Editing a nanobody against the addiction module antitoxin

The target was the addiction module antitoxin: MESMKLLKTLMSIKRLCVKYEIRVLKEYKKNYKKLTLKEKDLVDEIVYRLSNNETLERKYKDHKLKGEFKELRECHVKPDLLLIYQKQDDKLILTCINIGSHSELF

The starting nanobody, numbered sequentially like the target, was: QWQLVESGGGLVQAGGSLRLSCTASGFIFSNYNMGWYRQTAGNEREWVAFIVGNELTLYADSVKGRFTISRDNAKNTVYLQMNSLKPEDTAVYYCAAIKGFNPGGLHWGQGTPVTVSS

Predicted complex (target, then binder):
């Protein structure tokens, strides 16, 4: 009885440690509203997968930004629909910073 | 035409504090990420801090824990609060504006000199 309770508690702690709290910034919300329903579904799936600490497939081209923005990451939801995000492993927070085409973001 | 005008620089003793301000005009301030750079003579400008939108702050390692960037969109103003100042913080401080995340698209102010005496 006691060992089963301890096991369930450890499994809950482990699952919590691999999950990130999702936060969104104002510019992300603004541009997200402009997306089609299909595009919203695509980005929501990627954000969900990232919040579960998944490594994205190579086609998503997930990588760090350069220079002053090296704490931030970019991935390609579609060839010209980019998600800018920050993943803080020490705080377990995933922040959706912005979404848009390459020309809109860069 | 758009402008960035820095103010608040001056002479301060080591260990002291100084607050820089930068007022923007000629563009939609809230659409830009804002930052601070600094430069000593003969050297390249060094990044100090950015504020992305109104919520996310980024700092160079040399200033983390001592400097705080903030902005007031109603006043079209970005601030740099500099605490625990050191002689090596002596530089001309420049306000910068960027739309998005392309460093090649930075817009600069004229700079405000800061001198930290020992």
């Amino acid at each position: 009885m006691e060992s089963m309770k301890l096991l369930k508690t450890l499994m809950s702690i482990k699952r919590l440690c691999v999950k990130y709290e999702i936060r969104v910034l104002k510019e992300y919300k603004k541009n997200y509203k402009k997306l089609t329903l299909k595009e919203k579904d695509l980005v929501d799936e990627i954000v969900y997968r990232l919040s579960n600490n998944e490594t994205l497939e190579r086609k998503y081209k997930d990588h760090k930004l350069k220079g002053e923005f090296k704490e931030l990451r970019e991935c390609h939801v579609k060839p010209d629909l980019l998600l800018i995000y920050q993943k803080q492993d020490d705080k377990l927070i995933l922040t959706c910073i912005n979404i848009g085409s390459h020309s809109e973001l860069f | 035409q758009w402008q960035l005008v820095e103010s608040g620089g001056g002479l301060v003793q080591a260990g002291g504090s100084l607050r820089l301000s930068c007022t923007a005009s000629g563009f939609i301030f809230s659409n830009y990420n804002m930052g601070w750079y600094r430069q000593t003579a003969g050297n390249e400008r060094e990044w100090v801090a950015f504020i992305v939108g109104n919520e996310l702050t980024l700092y160079a390692d040399s200033v983390k824990g001592r400097f705080t960037i903030s902005r007031d969109n109603a006043k079209n103003t970005v601030y740099l609060q500099m605490n625990s100042l050191k002689p090596e913080d002596t530089a001309v401080y420049y306000c910068a504006a960027i739309k998005g995340f392309n460093p090649g698209g930075l817009h600069w102010g004229q700079g405000t000199p800061v001198t930290v005496s020992s």

All the structures and binding effects described here were computed, and none was measured.

The first candidate was L56M+G100Y. The binder's L56, in CDR2, rested against target L72 and I97, while G100, in CDR3, only grazed target F69 and L105. Bearing these substitutions, the binder was predicted to bind less strongly than the starting design, which was retained. M56 met target L25, Q86 and I97, and Y100 met target E104, L105 and F106, but binder F50 and L58 lost their hold on target E68 and F69, respectively. The new packing may have displaced the old, though neither edit could be blamed alone.

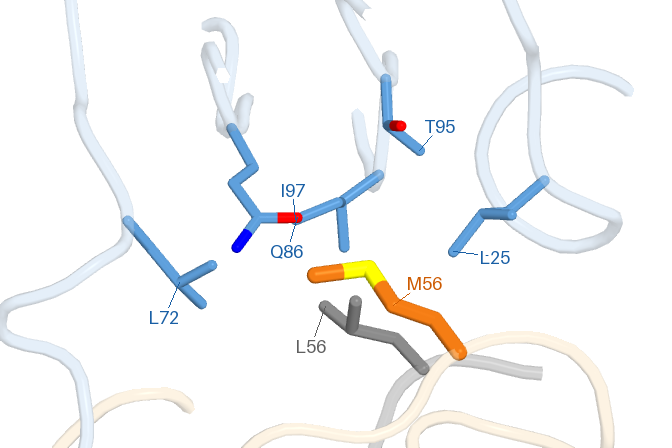
L56M near target L25, L72, Q86, T95 and I97, with the old side chain in gray, the new one in orange and target residues in blue. The close-ups each come from a single predicted structure, whose polar contacts are dashed; the text counts only contacts that most of the models share.

Next came N54E, at a CDR2 asparagine that had no steady contact with the target. The model suggested that this edit left affinity higher than before. The glutamate formed a salt bridge with target K26, so the gain probably came from offering that lysine an opposite charge. N54E was carried forward.

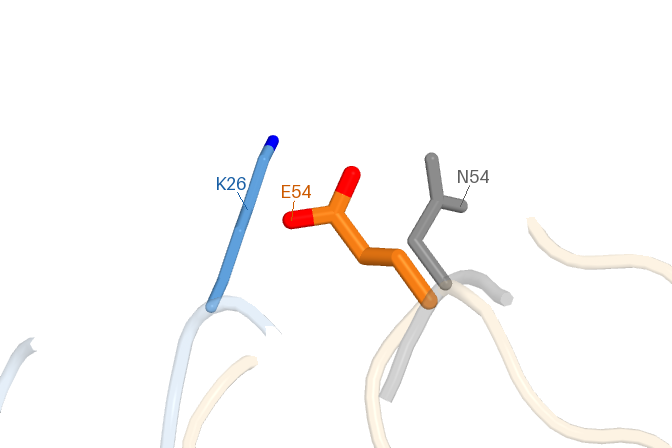
N54E beside target K26.

I98V+F101D changed two residues of CDR3. I98 leaned on target F69, while F101 sat among target L65, F69, L72, I84, I97 and F106 and shared a backbone hydrogen bond with target L105. With these edits introduced, the computed verdict for binding was severe impairment. The candidate could not be placed on the target with confidence. Putting a charge into so hydrophobic a pocket seemed the likeliest cause, although the smaller valine may have contributed.

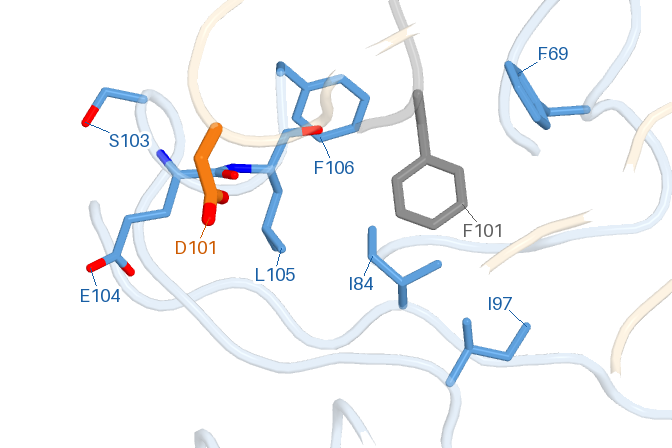
F101D, laid onto the earlier design's pose, among target F69, I84, I97, L105 and F106.

In G100N+N102G, the edits fell on the CDR3 glycine that grazed target F69 and L105 and on an asparagine lying against target F106. The thing to know about this pair was that it weakened the predicted interaction. N100 settled against target L105 and F106, G102 hardly reached them, and binder P103 lost contact with target F69. Moving the glycine may have changed the loop's preferred shape, but the two effects could not be separated.

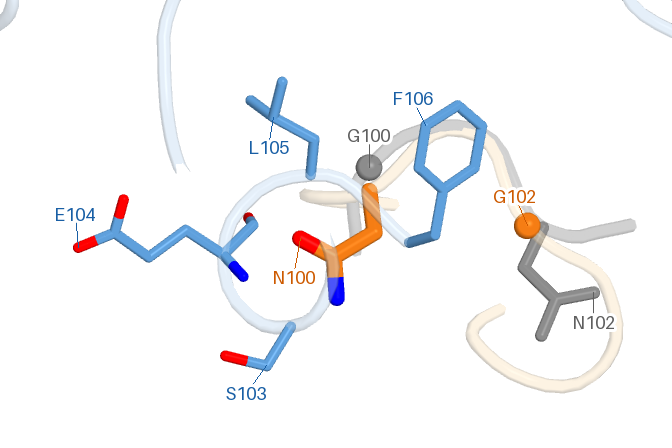
G100N+N102G with target S103, E104, L105 and F106.

F50H+P103W replaced a CDR2 phenylalanine and a CDR3 proline, both of which pressed against target E68 and F69. Versus the best design so far, this candidate was predicted to bind far worse. H50 kept both neighbors, W103 kept only E68, and binder Y37 stopped packing against E68. A more polar ring at one position or extra bulk at the other could have spoiled the fit.

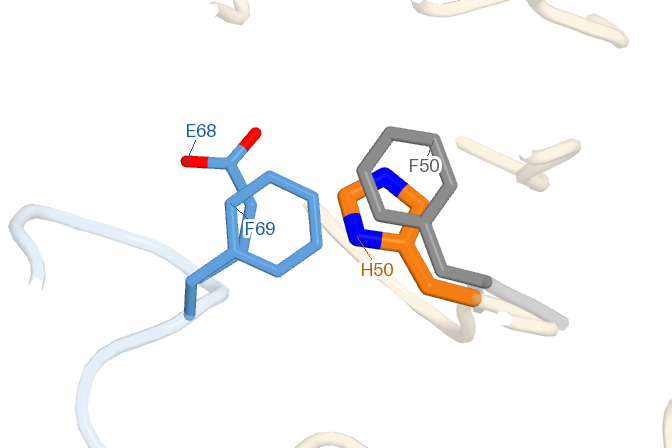
F50H next to target E68 and F69.

L56G removed the CDR2 side chain that lay against target L72 and I97. Bearing this substitution, the binder was expected to bind much less strongly. No reliable pose emerged, so there were no new contacts to read. Glycine gives up hydrophobic surface and loosens the backbone, and either might have cost CDR2 its grip.

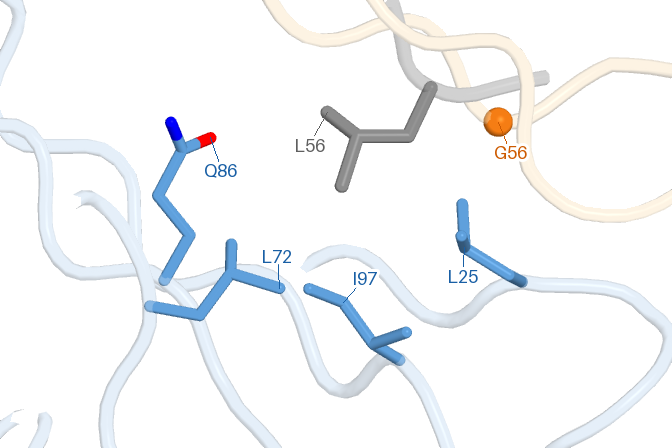
L56G with target L25, L72, Q86 and I97.

Y32F+E54D paired an edit in CDR1, where the tyrosine had no lasting target contact, with a shortening of the glutamate that bridged to target K26. The model suggested that affinity stayed about where it was. F32 remained unengaged and D54 kept the salt bridge, suggesting that charge mattered more than length at position 54. Neither edit was kept.

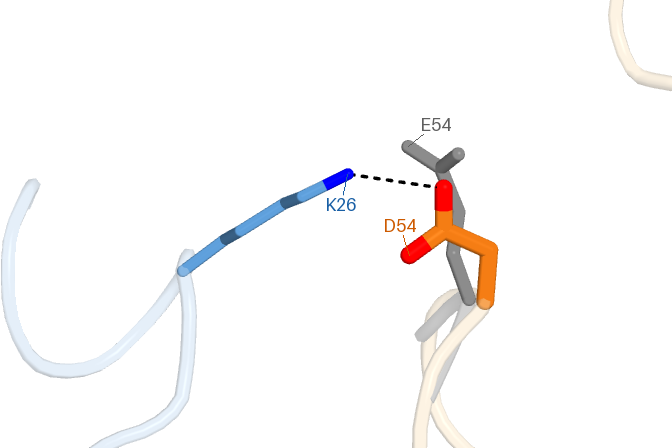
E54D beside target K26.

N31D placed an acid in CDR1, at an asparagine without a consistent partner on the target. Once it was introduced, the predicted verdict was essentially no change. The aspartate found no partner either, which probably explained the indifference, although binder P103 slipped away from target F69. The best design so far stayed as it was.

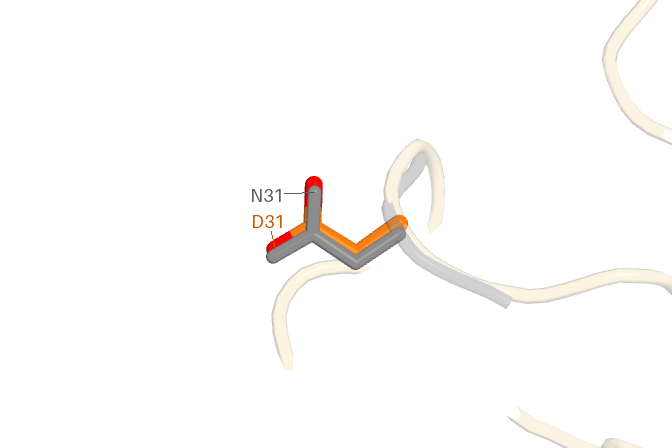
N31D, with no target residue close enough to be drawn.

G100D altered just the CDR3 glycine that brushed target F69 and L105. The thing to know about this edit was that it greatly weakened the modelled interaction. D100 lay against target L105, while binder P103 lost target F69. That loss had also accompanied the harmless N31D, so it was a poor explanation. More plausibly, the loop favored glycine's small size and backbone freedom, as the tyrosine and asparagine candidates had hinted, and a charge beside hydrophobic residues added to the cost.

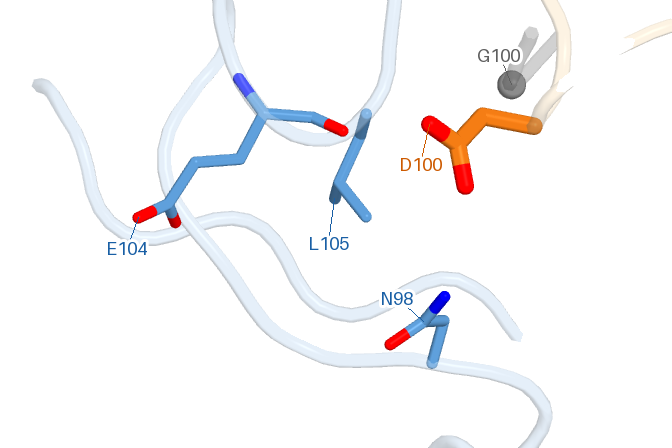
G100D near target N98, E104 and L105.

G105K gave a long, positively charged side chain to a CDR3 glycine that had made no stable target contact. Versus the best design so far, it bound better in the prediction. Binder K105 lay along target F106 and hydrogen-bonded to its backbone, and binder N102 gained a bond to that backbone too. Securing the target's last residue apparently outweighed the loss of a hydrogen bond from binder E55 to the backbone of target K26. G105K was kept alongside N54E.

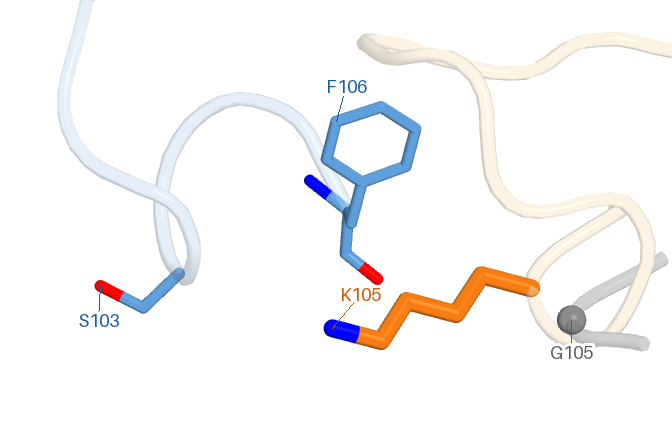
G105K with target S103 and F106.

K105Y then exchanged that lysine, with its packing and hydrogen bond to target F106, for an aromatic ring. The predicted interaction lost strength against the best design so far. The tyrosine scarcely reached F106, and the bonds from binder positions 102 and 105 both disappeared. Lysine's flexible reach and charged tip seemed to suit the end of the target chain in a way that bulk alone did not.

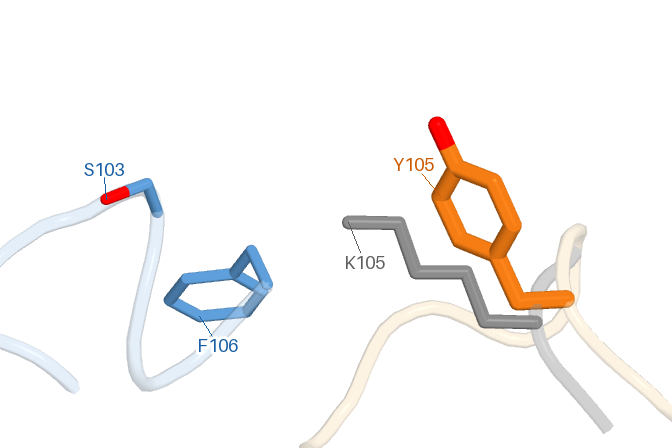
K105Y with target S103 and F106.

N31D+V52I involved two residues at the edge of contact: N31 in CDR1 by now skimmed target E27 and K30, and V52 in CDR2 skimmed target L25, F69 and I97. Bearing both substitutions, the binder was predicted to bind more strongly, and both were carried forward. The contacts did not explain the gain, since D31 sat near the like charge of target E27 and I52 still touched its neighbors only lightly. Isoleucine may have filled the hydrophobic space better, but it was never tried alone, and the neutral result for N31D came from an earlier design.

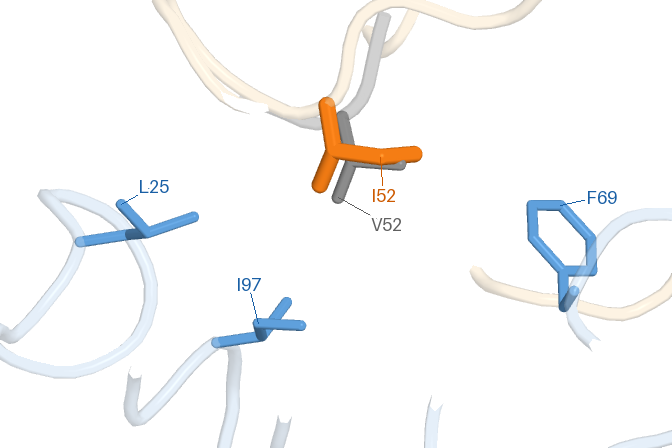
V52I among target L25, F69 and I97.

N102D turned the CDR3 amide that touched target F106 and bonded to its backbone into an acid. The model suggested that this left affinity roughly unchanged, and the edit was not adopted. D102 kept the packing without the hydrogen bond, while binder I52 closed up against target F69. Either the bond was worth little or the new packing made up for it.

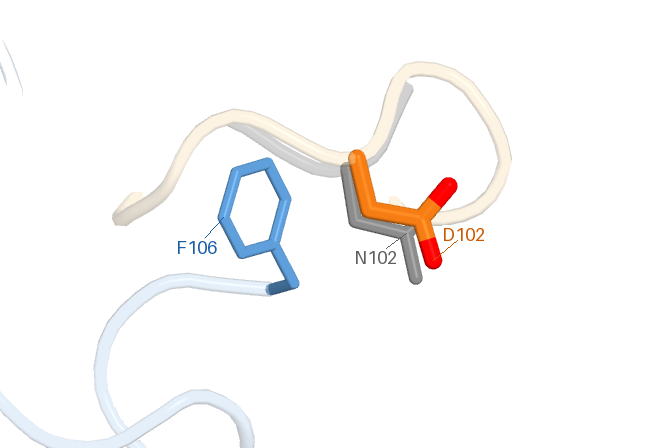
N102D beside target F106.

Y59K+G100W changed a CDR2 tyrosine that just reached target E71 and the CDR3 glycine near target F69 and L105. With the pair introduced, the computed verdict was impairment. K59 stayed marginal, whereas W100 spread over target E27, N98, E104 and L105 and bonded to the backbone of E104. Binder F101, however, lost target I97. The tryptophan may have gained its contacts at the expense of its well-buried neighbor, though a cost from Y59K could not be excluded.

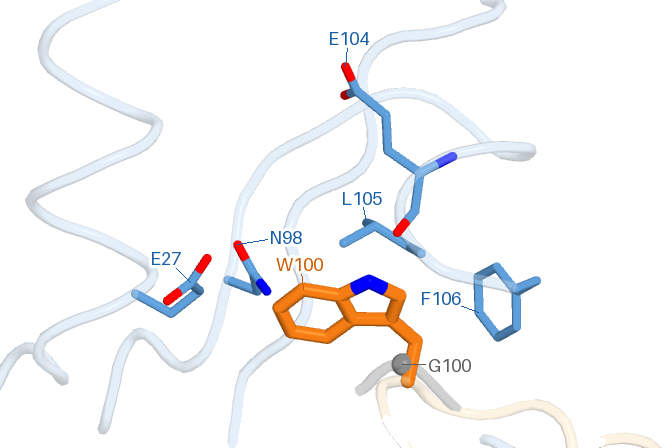
G100W with target E27, N98, E104, L105 and F106.

G104P put a rigid residue in place of a CDR3 glycine with no persistent target contact. The thing to know here was that the predicted interaction became far weaker. P104 reached target F69, but binder P103 came away from target E68 and F69, and binder N102 lost its bond to target F106. Proline restricts the backbone, and it probably forced the loop into a less suitable shape.

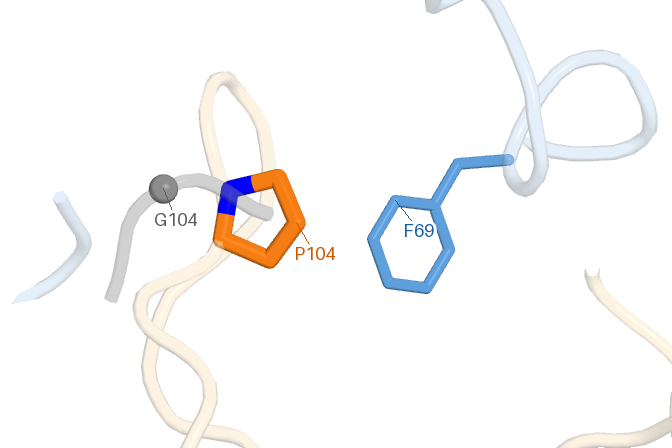
G104P near target F69, with the old binder laid onto the new pose.

P103L replaced the neighboring proline, which rested on target E68 and F69. Versus the best design so far, this candidate was computed to bind about equally well. Leucine held the same contacts, and binder Y37, I52 and I98 added packing on that patch without an evident net benefit. Either aliphatic side chain seemed adequate, and the proline stayed.

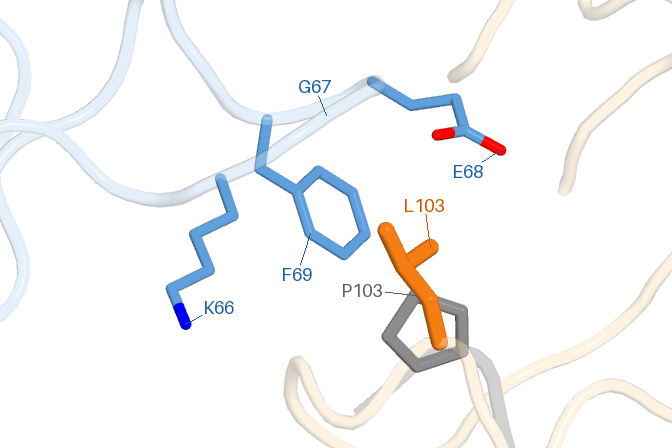
P103L alongside target K66, G67, E68 and F69.

L56R brought a charge to the CDR2 leucine, which at this stage touched target L25, Q86, T95 and I97. The modelled interaction lost a great deal of strength against the best design so far. Arginine made hydrogen bonds to target Q86, Q88 and T95 but gave up I97. Those bonds probably could not repay the lost hydrophobic contact and the cost of drawing a charged group out of water.

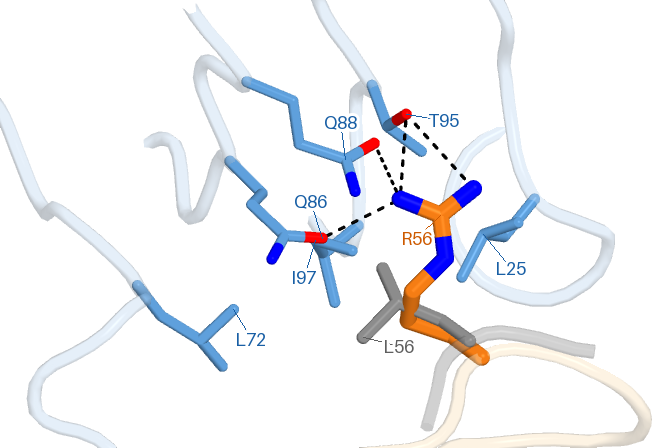
L56R among target L25, Q86, Q88, T95 and I97.

I52V+L106K restored valine where the CDR2 isoleucine lightly touched target L25, F69 and I97, and changed a CDR3 leucine that grazed target E68. Bearing these substitutions, the binder was predicted to bind less strongly. K106 formed a salt bridge with target E68, but V52 brushed only I97, binder F50 lost target E68, and binder L56 lost target L25 and Q86. Looser CDR2 packing may have outweighed the bridge, with either edit possibly responsible.

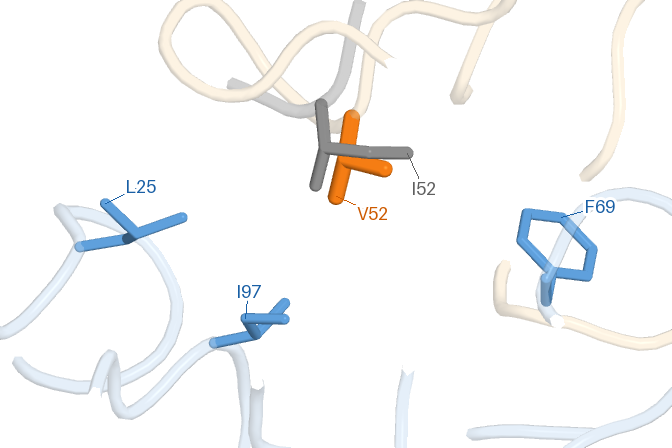
I52V among target L25, F69 and I97.

The best design overall therefore carried N31D+V52I+N54E+G105K. It was predicted to bind far better than the starting nanobody, with a confidently modelled interface, and its sequence was: QWQLVESGGGLVQAGGSLRLSCTASGFIFSDYNMGWYRQTAGNEREWVAFIIGEELTLYADSVKGRFTISRDNAKNTVYLQMNSLKPEDTAVYYCAAIKGFNPGKLHWGQGTPVTVSS

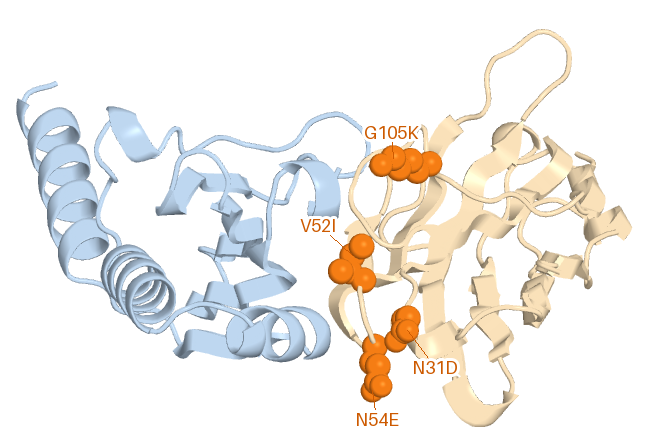
The whole final complex, with the target in pale blue, the binder in pale orange and the side chains that differ from the start as orange spheres.

So what did this target want from a binder? The predictions favored a hydrophobic center, with the binder's aromatic F101 in the pocket lined by target L65, F69, L72, I84, I97 and F106, and its leucine at 56 against target L25 and I97. Binder F50 and a proline or leucine at 103 covered target E68 and F69, and binder L58 lay on target E71 and L72. From the framework, Y37 and W47 held target E68, and K64 paired with target E71.

Around that center, the predictions favored lysine at binder position 105, reaching target F106, and an acid at binder position 54, although its bridge to target K26 was not among the final design's contacts. Isoleucine at 52 and aspartate at 31 were favored as a pair. The things to avoid appeared to be a charged or missing side chain at 56, probably a charge at 101, and replacement of the glycines at 100 and 104. Extra hydrogen bonds, salt bridges or bulk were no guarantee of stronger predicted binding when the existing packing gave way to accommodate them.